The target was a helix-turn-helix protein from Fibrobacteraceae, possibly a single domain of it.

Target sequence: MKTLDSFGSYISEKRRERGLSLRRFAELIGKAPSYVCDIEKGKKNPVEKDFLEKIANVLNLLENEKNKLFDLSANARRDVAPTDLTEYIKATPLAAIALRSAKSSKITDEQWRKIIDIIQKVK

Starting nanobody, numbered sequentially along its chain like the target: QVQLQESGGGLVQAGGSLRLSCAASRSLLSNAMVNWYRQPPGMQRELVATITKNDITNYADSVKGRFTISRDRARNTVYLQMNSLKPEDTGVYYCNAKEYRRDAPPPSEYWGQGTQVTVSS

Predicted complex (target, then binder):
């Protein structure tokens, strides 16, 4: 994963784009510099929603960048879905029913795109 | 006290273009991370475009390909070029600047007053 986007490399990239030193970034997220170093090296892979949101806020990430952060965090942890999605599914029983129905119906990518279009028009 | 001033808003028909400007009373915008937010009617303010200290840009999915953020360091000004405008782009647009200071958290943060953009269908 380190040859592609990994959670640690994504964090390092976003931090450096903002001109933040590792120490300064650690201060802003309330962690020791060694903890941030471990994250960027892939030795620590936090998945807690509140912590990931704090990182996103400190880095002022766009919604798509925040979604990628959550996705990369989950990918670093086998058998973990993005925490923001798992909390939504827990709070929204119809979402779980819809996902199970989509799985059992083996809906295609084309059908998913139509569903995404419907969802995006609600807002 | 630093003031950010947005300009360039207005009424435009769908498919049209507008260019928003954000100027500062001092050379803040040459070295800050600058963000454009918008607040649609009756909704919360949302981030739509960013330009980092090193001129790396990013965009919300809803505006990617249509909006372009840029910086003119000589004029201490940041622009938001908005093309192919849609009624959904209607809202008050705010310029925001963050300076990540070496010596203190949290970062210094500055907001403009906002400029209205209305896109008619």
């Amino acid at each position: 994963m380190k040859t592609l986007d990994s959670f640690g490399s994504y964090i390092s990239e976003k931090r450096r784009e903002r001109g933040l030193s590792l120490r300064r970034f650690a201060e802003l997220i309330g962690k020791a510099p060694s903890y941030v170093c471990d994250i960027e090296k892939g030795k620590k892979n936090p998945v807690e929603k509140d912590f990931l949101e704090k990182i996103a806020n400190v880095l002022n990430l766009l919604e798509n960048e925040k979604n990628k952060l959550f996705d990369l965090s989950a990918n670093a942890r086998r058998d973990v879905a993005p925490t923001d999605l798992t909390e939504y599914i827990k709070a929204t029983p119809l979402a779980a029913i819809a996902l199970r129905s989509a799985k059992s119906s083996k809906i295609t990518d084309e059908q998913w795109r139509k569903i995404i279009d419907i969802i995006q028009k609600v807002k | 006290q630093v003031q950010l001033q947005e300009s360039g808003g207005g009424l435009v028909q769908a498919g049209g273009s507008l260019r928003l400007s954000c100027a500062a009373s001092r050379s803040l915008l040459s070295n800050a991370m600058v963000n454009w937010y918008r607040q649609p009617p009756g909704m919360q303010r949302e981030l739509v475009a960013t330009i980092t200290k090193n001129d790396i840009t990013n965009y919300a999915d809803s505006v990617k390909g249509r909006f372009t953020i840029s910086r003119d360091r000589a004029r201490n000004t940041v622009y938001l070029q908005m093309n192919s405008l849609k009624p959904e782009d209607t809202g008050v647009y705010y310029c925001n600047a963050k300076e990540y200071r070496r010596d203190a958290p949290p970062p210094s943060e500055y907001w403009g007053q906002g400029t209205q953009v209305t896109v008619s269908s």

All structures and binding outcomes were computed from modelled complexes, and none was measured.

In simulations of the complex, the A104D variant was predicted to bind about as favorably as the starting nanobody, which remained the baseline. The backbone of A104, in CDR3, had formed a hydrogen bond with target R24. The aspartate made no lasting contact, despite a charge complementary to arginine, which suggested that this bond was dispensable.

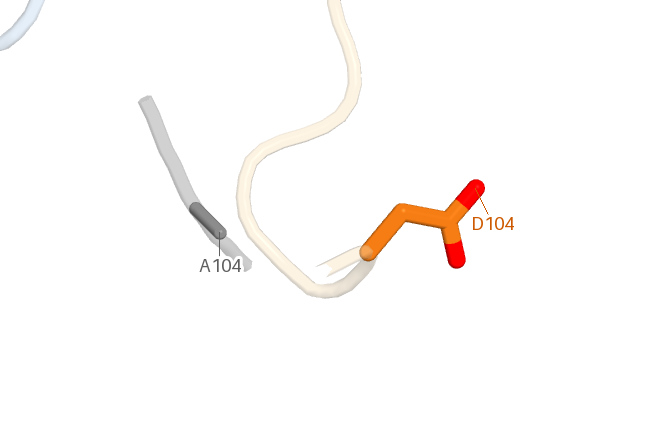
A104D, with no target residue near enough to draw; close-ups show the old side chain in gray, the new in orange and target residues in blue. Only one of the repeated predictions is pictured each time, with dashes for its possible hydrogen bonds; the text follows the consensus of the predictions, so the two can differ.

Taken on its own, T52L appeared to disfavor predicted binding strongly and was discarded. In CDR2, T52 had packed against target E17 and hydrogen-bonded to its backbone. The variant could not be placed reliably on the target, perhaps because leucine is bulkier and has no hydroxyl with which to make that bond.

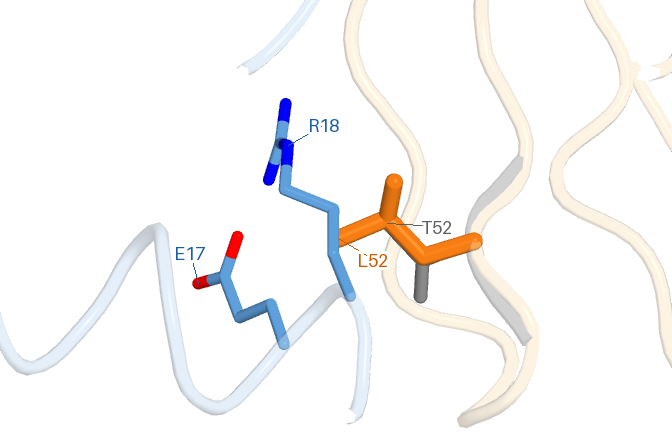
T52L laid onto the baseline pose beside target E17 and R18.

Relative to the baseline, A104Y left predicted affinity about level and was not adopted. Like aspartate, tyrosine gave up the backbone hydrogen bond to target R24 and found no steady replacement. This CDR3 position thus seemed indifferent to both size and charge.

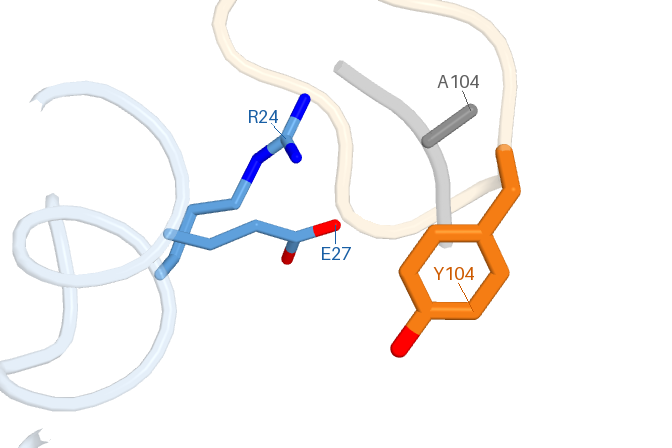
A104Y with target R24 and E27.

With R102S, the computed affinity stayed roughly where it was, and the baseline was retained. This CDR3 arginine had only grazed target R24, as did the serine. Removing a positive charge near another can relieve repulsion, but the residues were probably too loosely associated for that to matter.

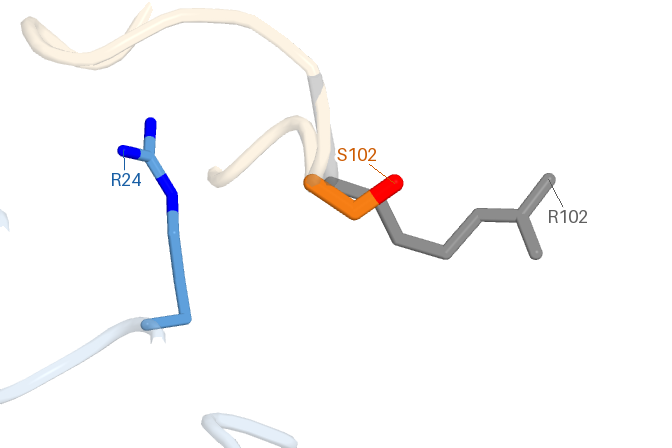
R102S with target R24.

In the modelled complex, the Y100E variant was predicted to bind far less favorably than the baseline and was rejected. Y100, in CDR3, had rested against target L20 and L28 while hydrogen-bonding to the backbone of V58. No dependable pose emerged with glutamate, which lacks the aromatic surface and would place a charge against hydrophobic side chains.

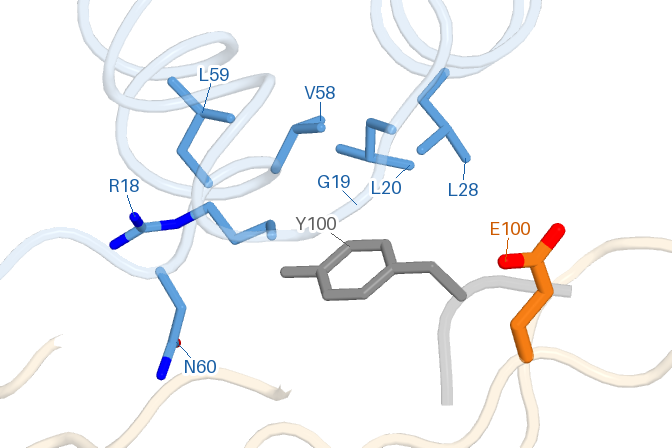
Y100E laid onto the baseline pose among target residues including L20, L28 and V58.

By itself, R101K appeared neutral for predicted binding and was not carried forward. The backbone of R101, in CDR3, had hydrogen-bonded to target R24, which the lysine merely brushed. The bond from binder T52 to the backbone of target E17 also disappeared. Keeping a long, positive side chain made little net difference despite these losses.

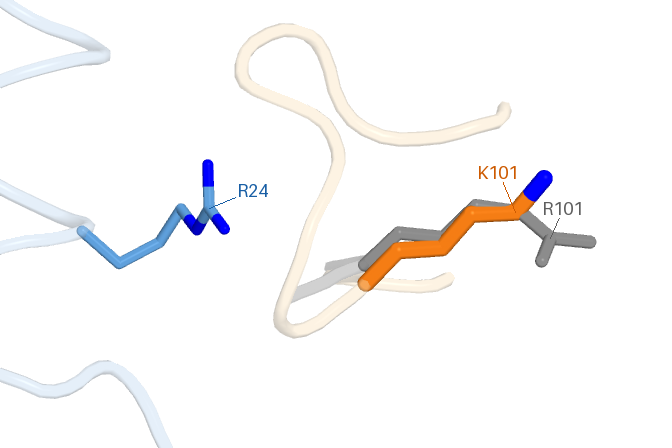
R101K with target R24.

Against the baseline, Y100L lowered predicted affinity sharply and was set aside. The variant had no trustworthy pose. Leucine might suit target L20 and L28 chemically, but it is shorter than tyrosine and cannot hydrogen-bond to the V58 backbone through its side chain. Together with Y100E, this implied that hydrophobicity alone was insufficient here.

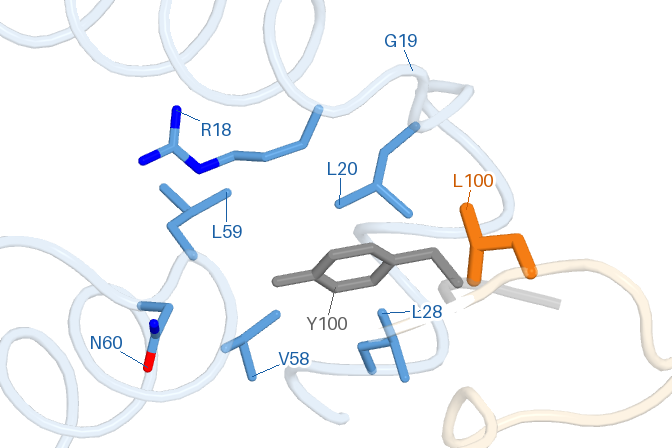
Y100L laid onto the baseline pose near target L20, L28 and V58.

With R101G, the computed affinity rose, and the variant became the baseline. The backbone hydrogen bond to target R24 gave way to a marginal contact, but binder N54 now packed against target E17, and binder P105 against target E27. Since lysine had changed little, the gain may have come from removing a long, positive side chain near R24, or from glycine's flexibility letting CDR3 settle differently.

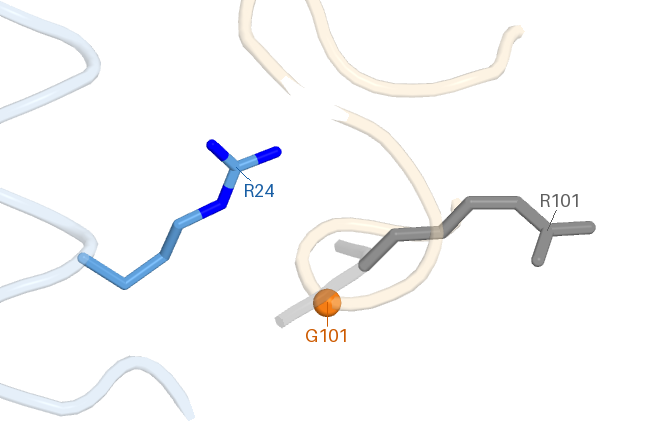
R101G with target R24.

In simulations, the N58R variant was predicted to bind more favorably than the baseline and replaced it, with R101G retained. N58, in CDR2, had packed against and hydrogen-bonded to target E65. Arginine kept the packing and formed salt bridges with target E13, E17 and E65. Its reach and positive charge suited this acidic cluster, apparently outweighing the nearby like charge of target K14 and the loss of packing between binder T50 and target L62.

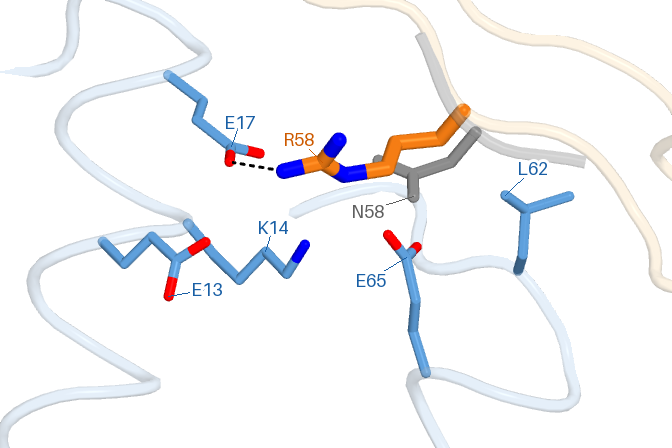
N58R with target E13, K14, E17, L62 and E65.

Taken as a pair, T52L+K53R appeared to disfavor predicted binding heavily, and neither mutation was kept. In the baseline CDR2, T52 bonded to the backbone of target E17 and packed against E17 and R18, whereas K53 only skimmed them. The variant gave no reliable pose. The earlier result with T52L made leucine the likely cause, although the effect of K53R was never isolated.

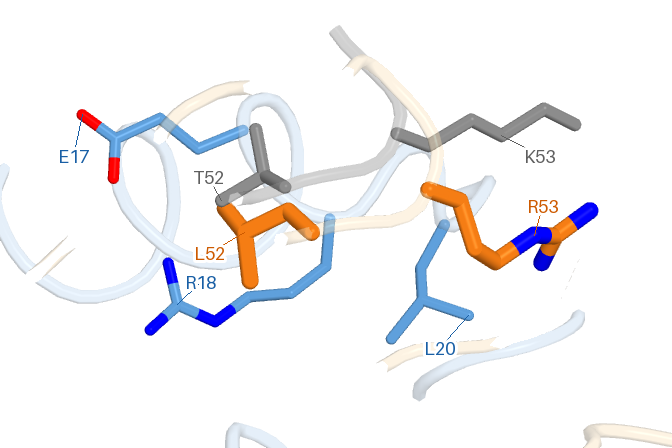
T52L+K53R with target E17, R18 and L20.

Compared with the baseline, A104S kept predicted affinity much the same and was not adopted. Serine preserved alanine's backbone hydrogen bond to target R24, while a similar bond from binder G101, present in the current baseline, was lost. As with aspartate and tyrosine, the side chain at this CDR3 position seemed to contribute little.

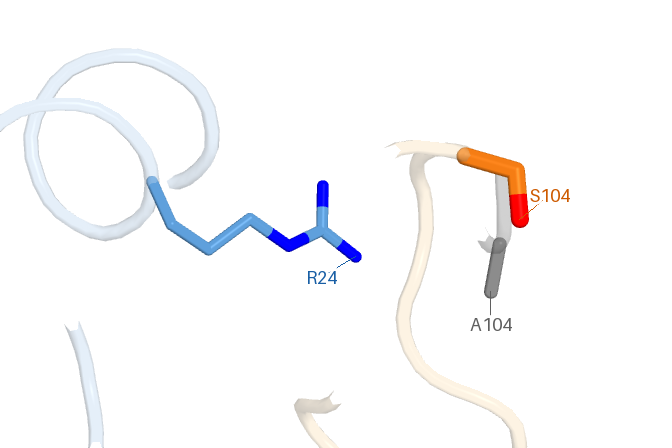
A104S with target R24.

With R58I+P106S, the computed affinity fell steeply, and the baseline stood. R58, in CDR2, had made salt bridges to target E13, E17 and E65, while P106, in CDR3, had scarcely reached target R24. The variant could not be positioned with confidence. Putting nonpolar isoleucine against the acidic cluster was the more plausible cause, but the loss of proline's rigidity could not be excluded.

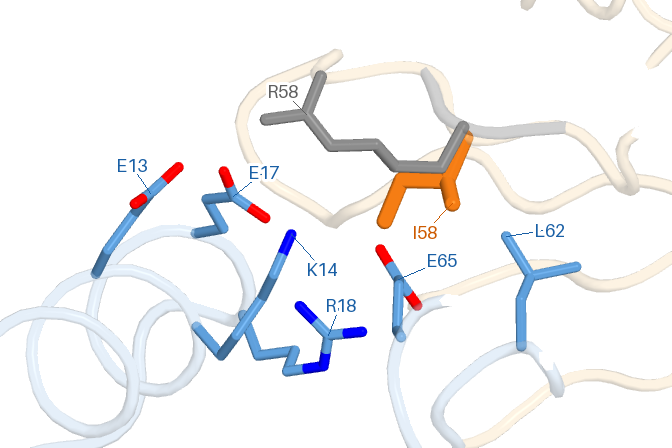
R58I laid onto the baseline pose near target E13, E17 and E65.

In the modelled complex, the K98R+P106D variant was predicted to bind more favorably than the baseline, and both CDR3 mutations were carried forward alongside R101G and N58R. K98 had hydrogen-bonded to the backbone of target N57. Arginine, whose guanidinium group offers more donors, bonded to the backbones of both N57 and V58 and packed against target N60. Position 106 remained peripheral: proline had grazed target R24, and aspartate grazed R24 and L28. The contacts pointed toward K98R, but neither mutation was tried alone, so the gain belonged to the pair.

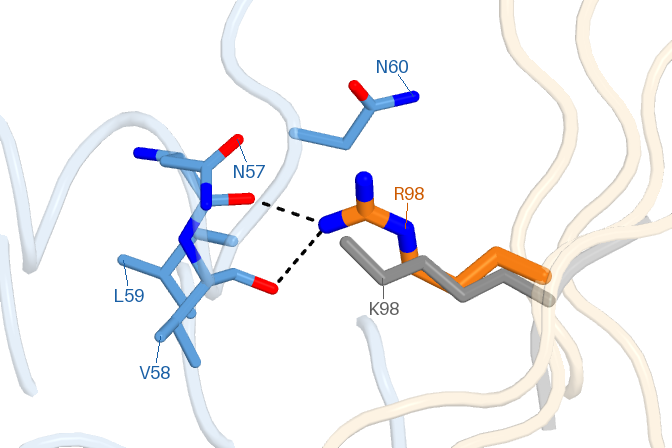
K98R with target N57, V58, L59 and N60.

On its own, M33L appeared to disfavor predicted binding and was dropped. M33, in CDR1, had packed against target R18 and N60, whereas leucine reached only N60. Binder N54 also lost its hydrogen bond to the backbone of target R16. The longer, unbranched methionine was probably better able to span this site.

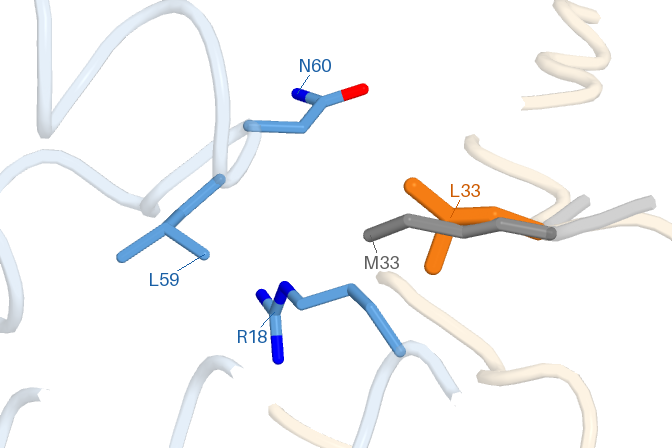
M33L with target R18, L59 and N60.

Relative to the baseline, Y100S greatly reduced predicted affinity and was rejected. By then, Y100 packed against target R18, L20, L28 and V58, bonded to the V58 backbone, and used its own backbone to bond to target R24. Serine retained a hydroxyl but lacked the ring and its reach, and no credible pose resulted. Considered with glutamate and leucine, this suggested that the site needed a large aromatic surface and a polar tip together.

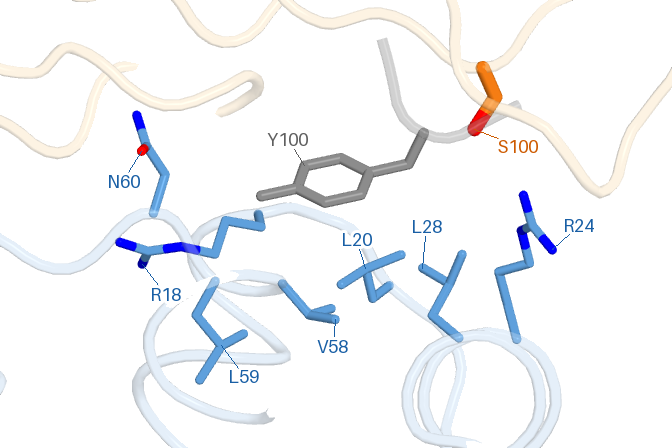
Y100S laid onto the baseline pose near target R18, L20, R24, L28 and V58.

With N35Q, the computed affinity dropped far below the baseline, which was retained. N35, in CDR1, had hydrogen-bonded to target N60, and the variant yielded no well-defined complex. Glutamine carries the same amide one methylene farther out, so the site probably depended on precise side-chain length.

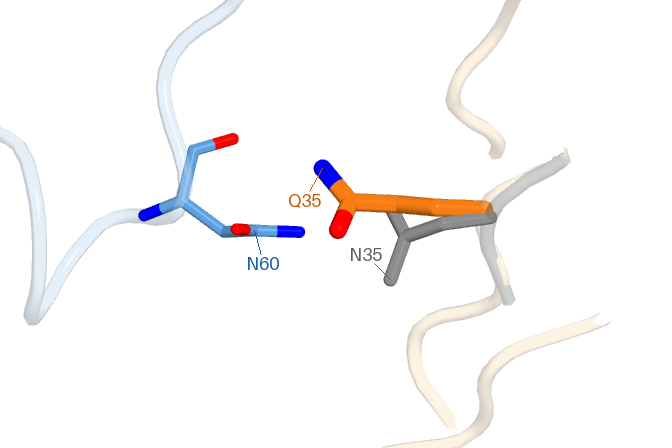
N35Q laid onto the baseline pose beside target N60.

In simulations, the N35Y+A104S variant was predicted to bind much less favorably than the baseline and was discarded. The original residues had hydrogen-bonded to target N60 and R24, respectively, but the variant had no dependable pose. Because A104S had been neutral on an earlier baseline, tyrosine was the likelier cause. Like glutamine, it may have been too large for the space beside N60.

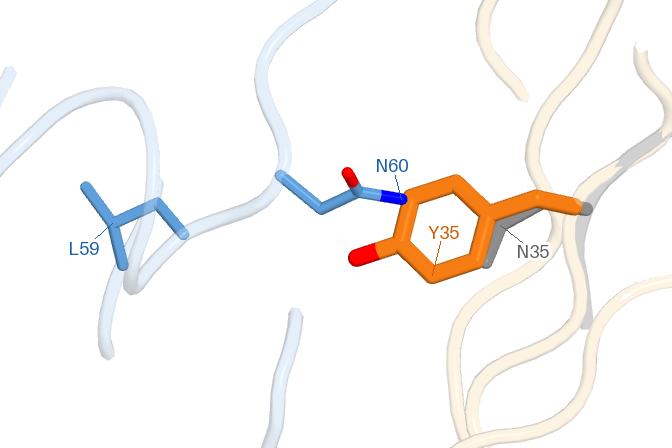
N35Y laid onto the baseline pose beside target L59 and N60.

Taken alone, D103W appeared to disfavor predicted binding severely and was not kept. D103, in CDR3, had made only slight contact with target R24, yet the variant could not be placed reliably. The contacts did not explain so large an effect, although a bulky indole in place of a small acid might have disturbed the loop.

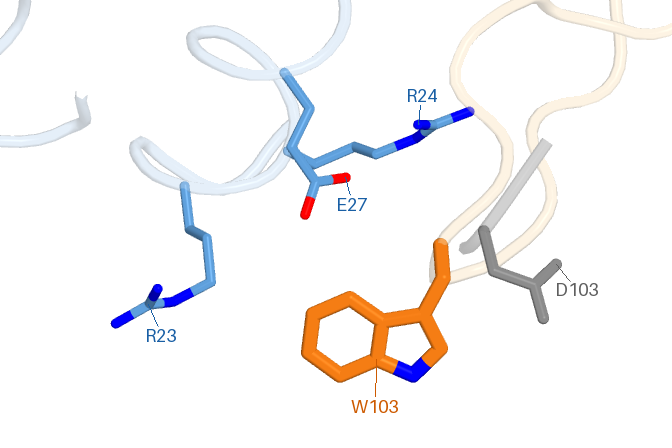
D103W laid onto the baseline pose near target R23, R24 and E27.

The best design overall carried N58R+K98R+R101G+P106D. It had a confidently modelled interface and was predicted to bind far better than the starting nanobody.

Final sequence: QVQLQESGGGLVQAGGSLRLSCAASRSLLSNAMVNWYRQPPGMQRELVATITKNDITRYADSVKGRFTISRDRARNTVYLQMNSLKPEDTGVYYCNAREYGRDAPDPSEYWGQGTQVTVSS

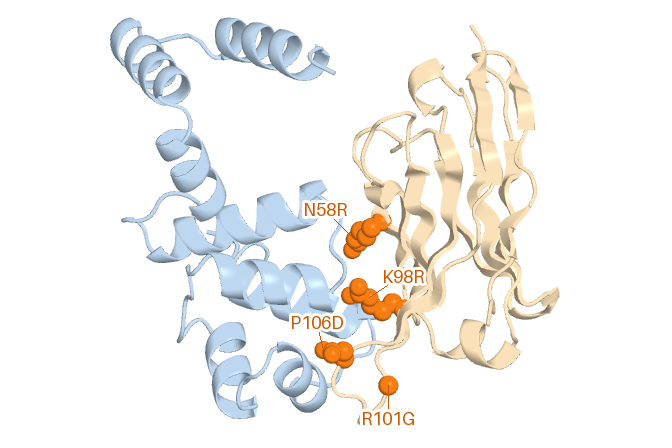
The final complex, with the target in pale blue, the binder in pale orange and side chains that differ from the start as orange spheres.

For this target, the predictions favored tyrosine at binder position 100, covering target L20 and L28 and bonding to the V58 backbone, and arginine at 58, facing target E13, E17 and E65. They also favored a close fit around target N60, with a short amide at binder position 35 and a flexible methionine at 33. Framework Y37 and L47 helped surround N60, and binder Y59 and D61 bonded to target N64, though none of these was varied. Beside target E17, position 52 was best left as a small, hydroxyl-bearing threonine. In CDR3, glycine was preferred at 101, and arginine at 98, bonding to the target backbone, was favored in combination with aspartate at 106.

The predictions argued against smaller, nonaromatic residues at binder position 100, larger ones at 35 or 52, leucine at 33, tryptophan at 103 and, less certainly, a nonpolar residue at 58. Positions 102 and 104, near target R24, tolerated the substitutions tried but offered no predicted gain.